# Reshaping a nanobody against zebrafish fibroblast growth factor 1

A leucine stands out on a surface loop of putative fibroblast growth factor 1 from Danio rerio, a hydrophobic side chain in a stretch rich in hydroxyl and acidic groups. This protein is our target, and the binder is a nanobody modelled against that loop and its surroundings. All structures and outcomes here are computed rather than measured, so real binding may differ.

Target sequence: MTEADIAVKSSPRDYKKLTRLYCMNGGFHLQILADGTVAGAADENTYSILRIKATSPGVVVIEGSETGLYLSMNEHGKLYASSLVTDESYFLEKMEENHYNTYQSQKYGENWYVGIKKNGKMKRGPRTHIGQKAIFFLPRQVEQEED

Starting nanobody: EVQLVESGGGLVQPGGSLRLSCAASGRTISTFEMAWYRQAPGKGRELVAGIYTDGRTFYADSVKGRFTISRDNAKNTLYLQMNSLRPEDTAVYYCVAGKAVGGSGSSSGPRAPVYWGQGTLVTVSS

Folding the sequences together gives this model.
């Protein structure tokens, strides 16, 4: 038992293995830095290695495996990281028709997506919409034997 | 370092109430995000309720309207008032302290510390 247990009441175990999220826009991977900064990584560093855990059908929490911090989105649509899962840490995960995933704030809802701009900085939730390449992520399994 | 000690668990009938306490020592809890997690037998831990450093609270859907989190900074103690208890609330309840980090662009550092108590058992049964 190597992880802080985020309760998975009734959900399937969608992502037992470590994963990177490759963004269609610009080729960045989502990363969560030690100081809580959320950004796109141009390389495959350890801060882009994530644990994505389903908490209920279609709802996930996203943890930076190196930092232990959970991706969160505040009431202004800014992505940040927290050492605890909060009600701002839940995201609706949906596989879209193009076979990429989108991640939408559960708390703030209605088209507030996780998105990476072409310069590698994160978009604010209110500035996102379904027509943007910035919000589409391809999960990429990380090959490792630790855990 | 922060030490967390939970108390107040016990056996209660469905519909009953309990108040859990989490006494903290070592550091003041006012600078931490605080939460209650629970773990039912044979299941993973789940978030129950939390309180941000600014006093905002949040709750799992399964407990909204029934549970109330609060803290007393003078006593360095976190509380969970649990009302209208149901058999599915049966679990070991853990007090947890952690920090939200606001990012300055630094890419290096150790993991943010998270402190856990040892847990207190709540059993809801007729």
């Amino acid at each position: 038992m190597t992880e802080a247990d985020i309760a998975v009441k009734s959900s399937p175990r969608d992502y037992k293995k470590l994963t990177r999220l490759y963004c269609m826009n610009g080729g960045f991977h989502l990363q969560i830095l030690a100081d809580g900064t959320v950004a796109g990584a141009a390389d495959e560093n350890t801060y882009s290695i994530l644990r994505i855990k389903a908490t209920s059908p279609g709802v996930v929490v996203i943890e930076g495996s190196e930092t232990g911090l959970y991706l969160s989105m505040n009431e202004h649509g800014k992505l940040y990281a927290s050492s605890l899962v909060t009600d701002e840490s839940y995201f609706l995960e949906k596989m879209e028709e193009n076979h990429y995933n989108t991640y939408q704030s559960q708390k703030y809802g209605e088209n507030w997506y996780v998105g990476i701009k072409k310069n590698g900085k994160m978009k604010r939730g209110p500035r996102t919409h379904i027509g943007q390449k910035a919000i589409f992520f391809l999960p990429r399994q990380v090959e490792q034997e630790e855990d | 370092e922060v030490q967390l000690v939970e108390s107040g668990g016990g056996l209660v009938q469905p519909g009953g109430s309990l108040r859990l306490s989490c006494a903290a020592s070592g550091r003041t809890i006012s600078t931490f995000e605080m939460a209650w997690y629970r773990q039912a037998p044979g299941k993973g831990r789940e978030l129950v309720a939390g309180i941000y450093t600014d006093g905002r609270t949040f709750y799992a859907d399964s407990v909204k309207g029934r549970f109330t989190i609060s803290r007393d900074n003078a006593k360095n103690t976190l509380y969970l008032q649990m009302n209208s208890l149901r058999p599915e609330d049966t679990a070991v309840y853990y007090c947890v302290a952690g920090k939200a980090v606001g990012g300055s662009g630094s890419s290096s550092g150790p993991r943010a510390p998270v402190y856990w108590g040892q847990g207190t058992l709540v059993t809801v049964s007729s």

Residues are numbered sequentially along each chain, not by antibody convention. Of the binder's three recognition loops, CDR1 initially meets target S82, CDR2 covers target T86 to E88, and CDR3 reaches from target L84 to the region around D35. Each variant is compared with the parent, the best design so far.

## V114->S

Replacing valine with serine at binder position 114, in CDR3, leaves predicted binding about the same. The valine rests against target S83, whereas the smaller, polar serine only grazes S83 and L84. Elsewhere, binder R56 gains a salt bridge to target E75 and a hydrogen bond to target Y108, which may offset the looser fit. The parent keeps its valine.

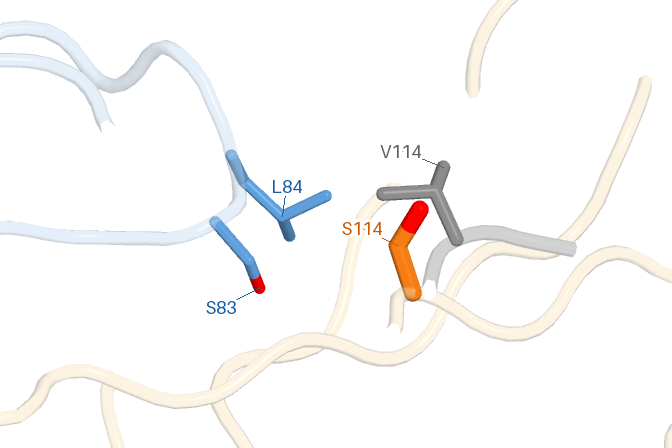
V114->S beside target S83 and L84, with the old side chain gray, the new one orange and target residues blue. Each close-up shows one of several predicted models, with close polar atoms joined by dashes; only those that persist from model to model count as bonds in the text.

## V101->L

The CDR3 change V101->L is predicted to strengthen binding. Both residues lie against target D35, G36 and L69 and form a main-chain hydrogen bond with target A81. Leucine gives up valine's packing against A81, while binder R56 gains a salt bridge to target E75. The longer side chain may fit this patch more comfortably, although its own contacts do not explain the gain. This variant becomes the parent.

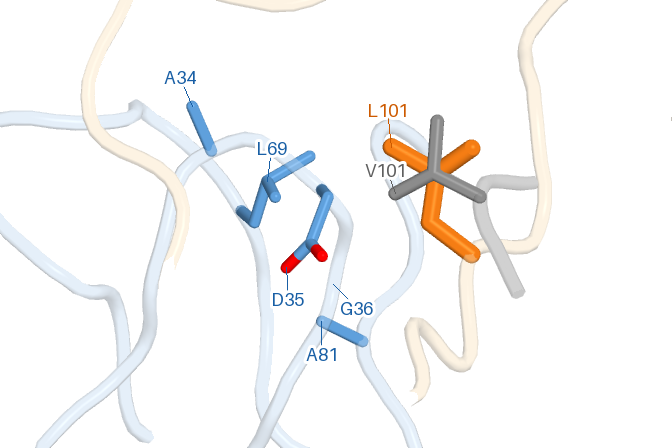
V101->L among target A34, D35, G36, L69 and A81.

## F58->Y

With F58->Y in CDR2, the variant scores far below the parent. The phenylalanine ring lies against target T86 and D87, but with tyrosine the nanobody can no longer be placed reliably. The old contacts do not show why an added hydroxyl should cost so much. The variant is set aside.

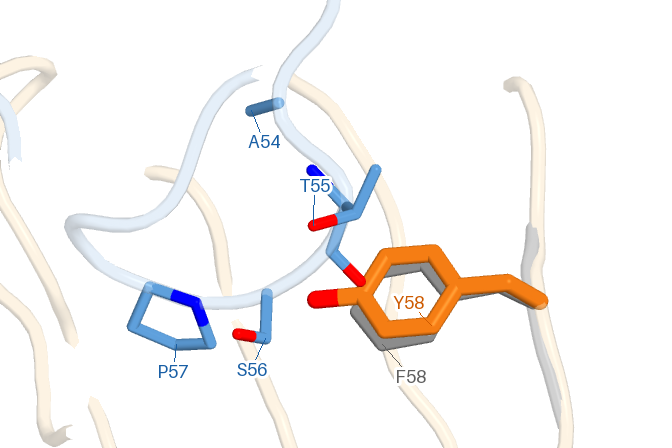
F58->Y, with the parent overlaid on the new pose, near target A54, T55, S56 and P57.

## F58->Y, K99->N and P113->E

Combining F58->Y with the CDR3 changes K99->N and P113->E gives a better predicted binder. Binder Y58 now sits against target T86 and D87 as phenylalanine does, and N99 preserves lysine's backbone hydrogen bonds to target S83. Where proline only brushes S83, binder E113 hydrogen-bonds to it through the backbone. Binder A112 also gains contact with target L69, while binder R111 leaves target T67.

Replacing proline frees the backbone and supplies an amide hydrogen, which could help CDR3 settle. Neither CDR3 change is tested alone, however, so the credit belongs to the set. Evidently the tyrosine's effect depends on its context. All three changes are carried forward.

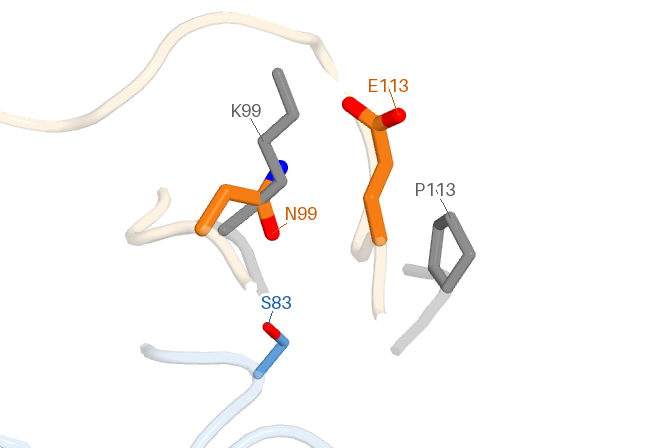
K99->N and P113->E beside target S83.

## A100->Q

The CDR3 variant A100->Q scores level with the parent. Alanine already touches the ring of target Y80, and glutamine does the same without finding a hydrogen bond for its amide. The extra length appears to add little, and alanine stays.

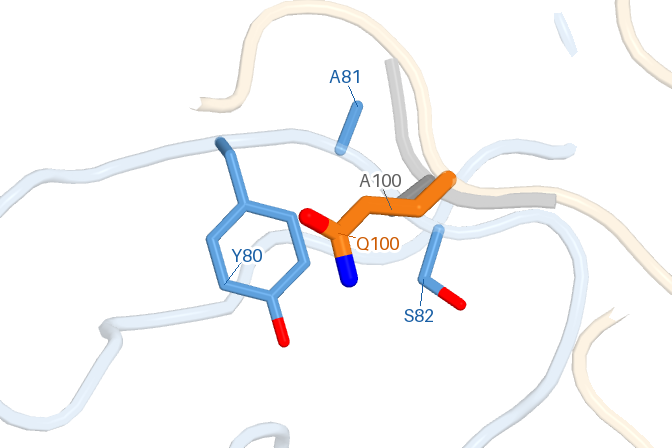
A100->Q with target Y80, A81 and S82.

## N99->E

Introducing a negative charge with N99->E makes little difference to predicted binding. Glutamate retains a backbone hydrogen bond to target S83 but loses the pairing between their main chains, and the nanobody shifts. Binder A100, L101 and A112 lose contacts with target Y80, A81 and L69, respectively. In exchange, binder R45 meets target K9, and binder G103 bonds to the backbone of target D35. These gains and losses seem to cancel, and the parent is unchanged.

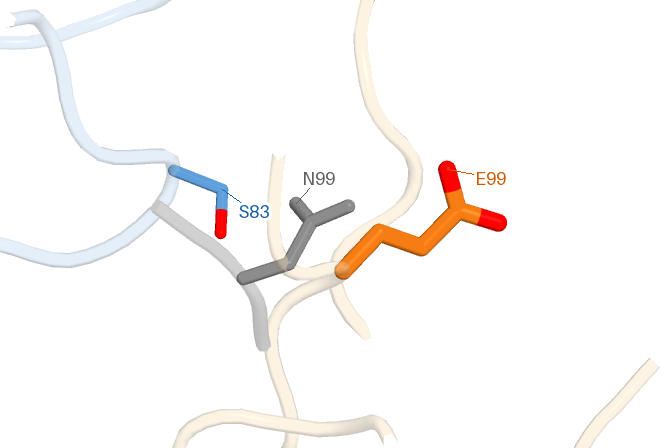
N99->E next to target S83.

## E33->L

In CDR1, E33->L lifts the variant above the parent. Glutamate's hydrogen bond to target S82 gives way to leucine's packing against target L84 and T86. A carboxylate is costly to draw out of water, and a bond to serine may not repay that cost. Leucine instead offers a nonpolar surface to the target's leucine and to the methyl group of its threonine, a plausible source of the gain. This variant is the new parent.

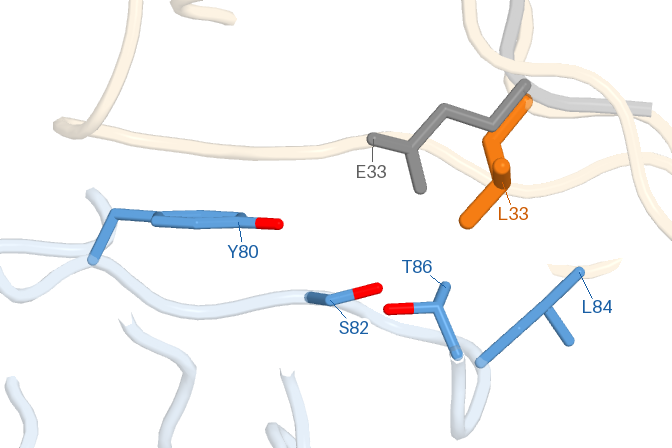
E33->L amid target Y80, S82, L84 and T86.

## V96->W

Tryptophan at the base of CDR3, V96->W, makes a far poorer predicted binder. Valine sits against target L84, whereas the variant has no dependable placement from which to read contacts. The large indole ring may simply not fit in the available space. Valine is retained.

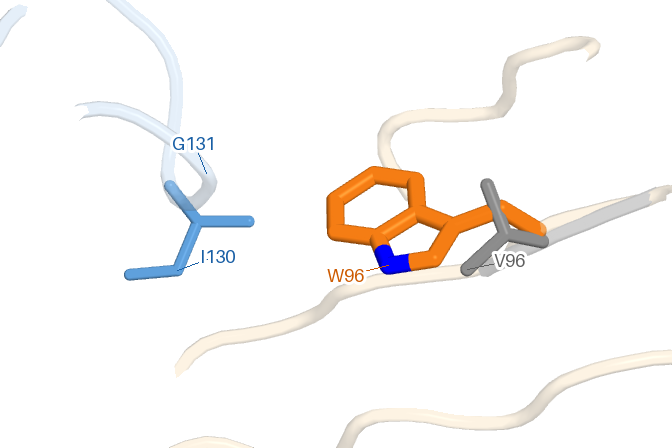
V96->W, with the parent overlaid on the new pose, near target I130 and G131.

## D54->K

Reversing a CDR2 charge with D54->K is predicted neither to strengthen nor to weaken binding appreciably. Aspartate lies near the similarly charged target E75, and lysine removes that repulsion but finds no lasting partner. Among other rearrangements, binder R56 trades its salt bridge with target E75 for one with D87, and binder L101 loses contact with target L69. Relieving a repulsion need not help when other contacts move too. The parent keeps D54.

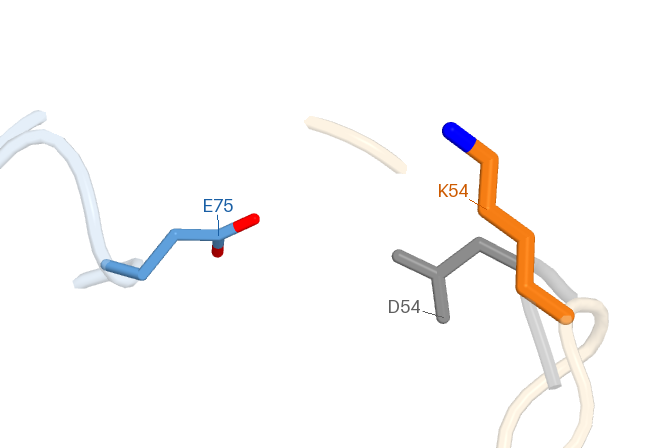
D54->K near target E75.

## Y52->N

The CDR2 change Y52->N is predicted to weaken binding. Tyrosine lies against target T86 and E88 and hydrogen-bonds to T86, D87 and the backbone of E88. Asparagine holds no consistent contact, probably because it is too short and lacks the ring's broad face. Binder L33 also loses its packing against target L84 and T86, and new framework bonds to target D5, A7 and V85 apparently fail to compensate. Tyrosine stays.

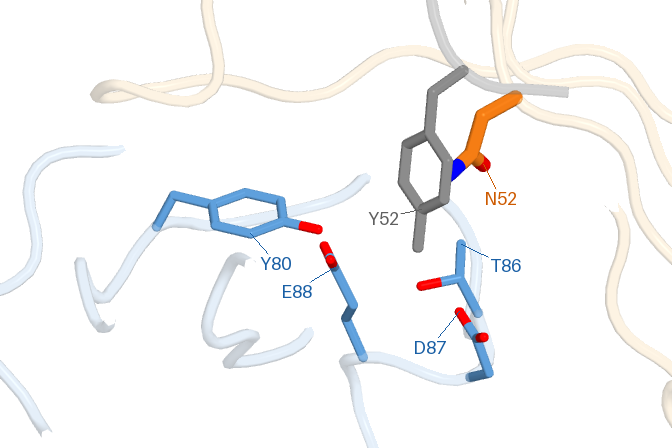
Y52->N with target Y80, T86, D87 and E88.

## L33->F, Y52->N and L101->I

Together, L33->F, Y52->N and L101->I score far below the parent. In a shifted pose, binder F33 touches target T86 but not L84, and binder N52 only skims target D87. Binder I101 keeps leucine's contacts and adds target S82. Since Y52->N is unfavorable alone, it probably accounts for part of the drop, but the remainder cannot be assigned to either companion. None is kept.

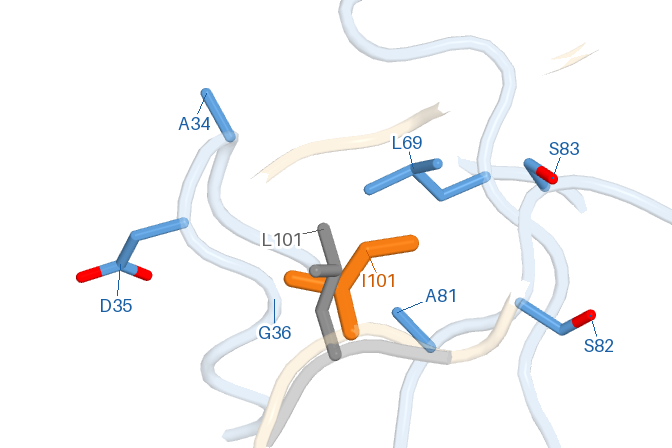
L101->I among target A34, D35, G36, L69 and A81 to S83.

## V96->L

A modest enlargement, V96->L, yields a predicted binder on a par with the parent. Leucine maintains contact with target L84 and also reaches target A7. The binder framework gains contacts with target M1, I6 and S10, but binder L33 parts from target L84 and T86. Position 96 thus seems to accept an extra carbon, at the price of packing elsewhere. The parent remains as it is.

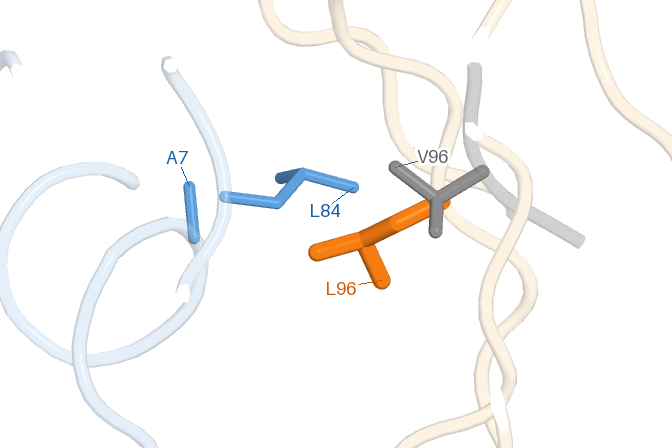
V96->L beside target A7 and L84.

## L33->N, V96->M and G98->K

The combination of L33->N, V96->M and G98->K is predicted to weaken binding greatly. In the parent, all three positions border target L84, with the glycine making only glancing contact there and at S83. The variant has no trustworthy pose. Losing a nonpolar side chain while crowding longer ones around L84 could be responsible, though the effects cannot be separated. The changes are discarded.

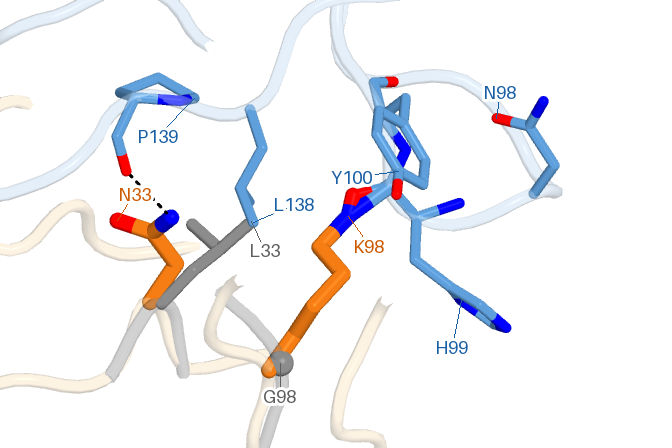
G98->K and L33->N, with the parent overlaid on the new pose, near target N98, H99, Y100, L138 and P139.

## V114->N

With V114->N, the variant scores slightly below the parent. Valine's packing against target S83 and L84 is replaced by a hydrogen bond to the S83 backbone, and the binder framework picks up contacts with target A7 and K9. Because serine is tolerated here in the starting design, polarity alone is an unlikely explanation. The larger amide may fit less well, or the packing may matter more in this parent. Valine remains.

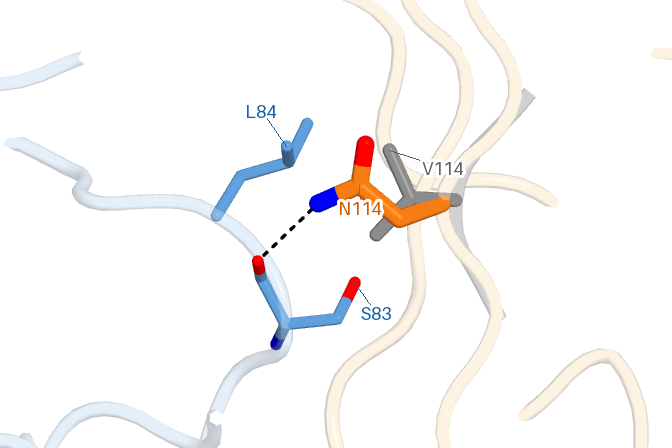
V114->N alongside target S83 and L84.

## A97->F, G98->H and G102->H

Placing rings in CDR3 through A97->F, G98->H and G102->H produces a much poorer predicted binder. The small original residues touch the target only lightly: A97 at target L84, G98 at target S83 and L84, and G102 at target D35, G36, K78 and Y80. The variant's position on the target is uncertain. Light contact need not mean spare room, and glycine may permit backbone shapes that this loop needs, but no single change can be blamed. The parent stands.

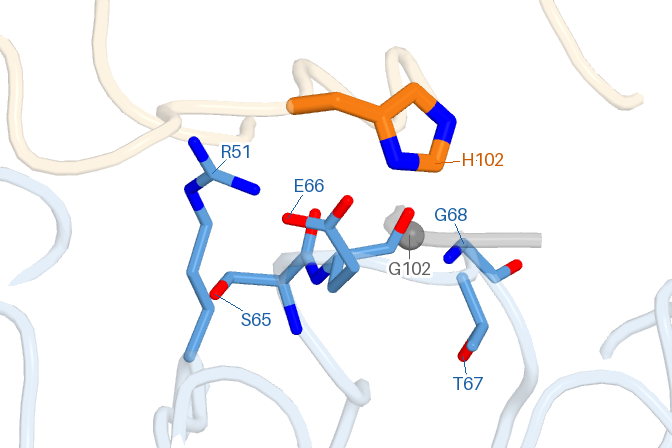
G102->H, with the parent overlaid on the new pose, near target R51 and S65 to G68.

## R56->K

The conservative CDR2 change R56->K leaves predicted binding essentially unaltered. Arginine forms salt bridges with target E75 and E88 and a hydrogen bond with target Y108, but also lies near the positive target K107. Lysine keeps only the E75 bridge. The losses may be balanced by relief of the repulsions at K107 and between binder D54 and target E75, along with a new bond from binder Y37 to the backbone of target V85. Arginine is retained.

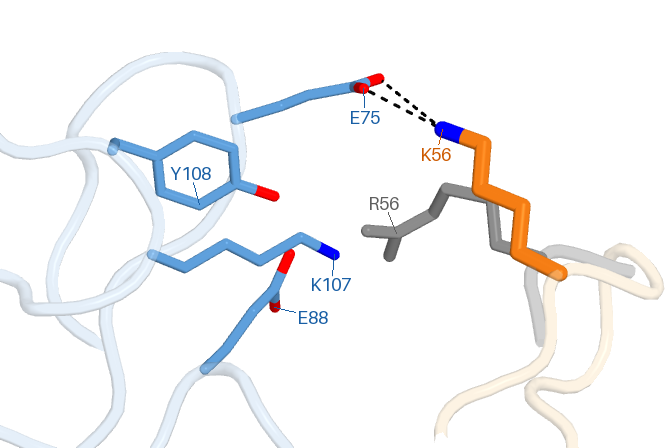
R56->K with target E75, E88, K107 and Y108.

## The design with E33->L, F58->Y, K99->N, V101->L and P113->E

The best design overall carries these five changes. It is a far better predicted binder than the starting nanobody, and its interface is modelled with confidence.

Final nanobody: EVQLVESGGGLVQPGGSLRLSCAASGRTISTFLMAWYRQAPGKGRELVAGIYTDGRTYYADSVKGRFTISRDNAKNTLYLQMNSLRPEDTAVYYCVAGNALGGSGSSSGPRAEVYWGQGTLVTVSS

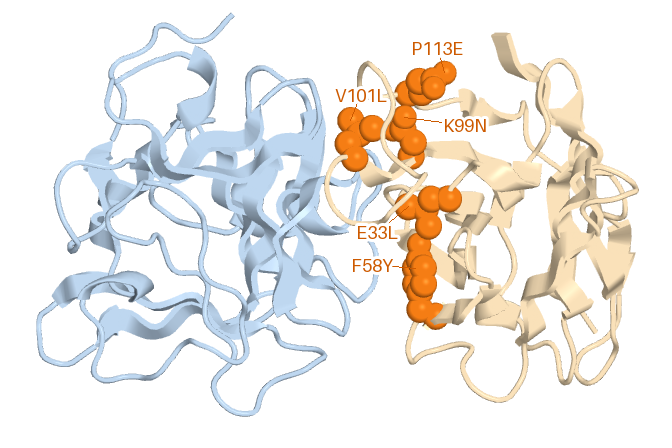
The whole final complex, with the target pale blue, the binder pale orange and side chains that differ from the start as orange spheres.

## What this target wants from a binder

The predictions favor a binder that follows the chemistry of the target loop from S83 to E88. Around target L84, they favor medium-sized aliphatic side chains: leucine over glutamate at binder position 33, and valine or leucine at 96. Valine also suits position 114, though that preference is weak. Along target T86 to E88, binder position 52 is best served by tyrosine, which offers both a ring and hydrogen bonding. An aromatic residue at binder position 58 lies alongside, with tyrosine accepted only in company with the changes at 99 and 113. Either arginine or lysine at binder position 56 can pair with target E75.

In CDR3, the favored arrangement has backbone hydrogen bonds from binder positions 99 and 113 to target S83, and from 101 to target A81. Leucine is preferred to valine at 101, against target D35, G36 and L69.

The predictions argue against shortening binder Y52 to asparagine or placing tryptophan at 96. With less certainty, since the evidence comes from combined changes, they also argue against replacing binder L33 or adding bulk at binder A97, G98 and G102.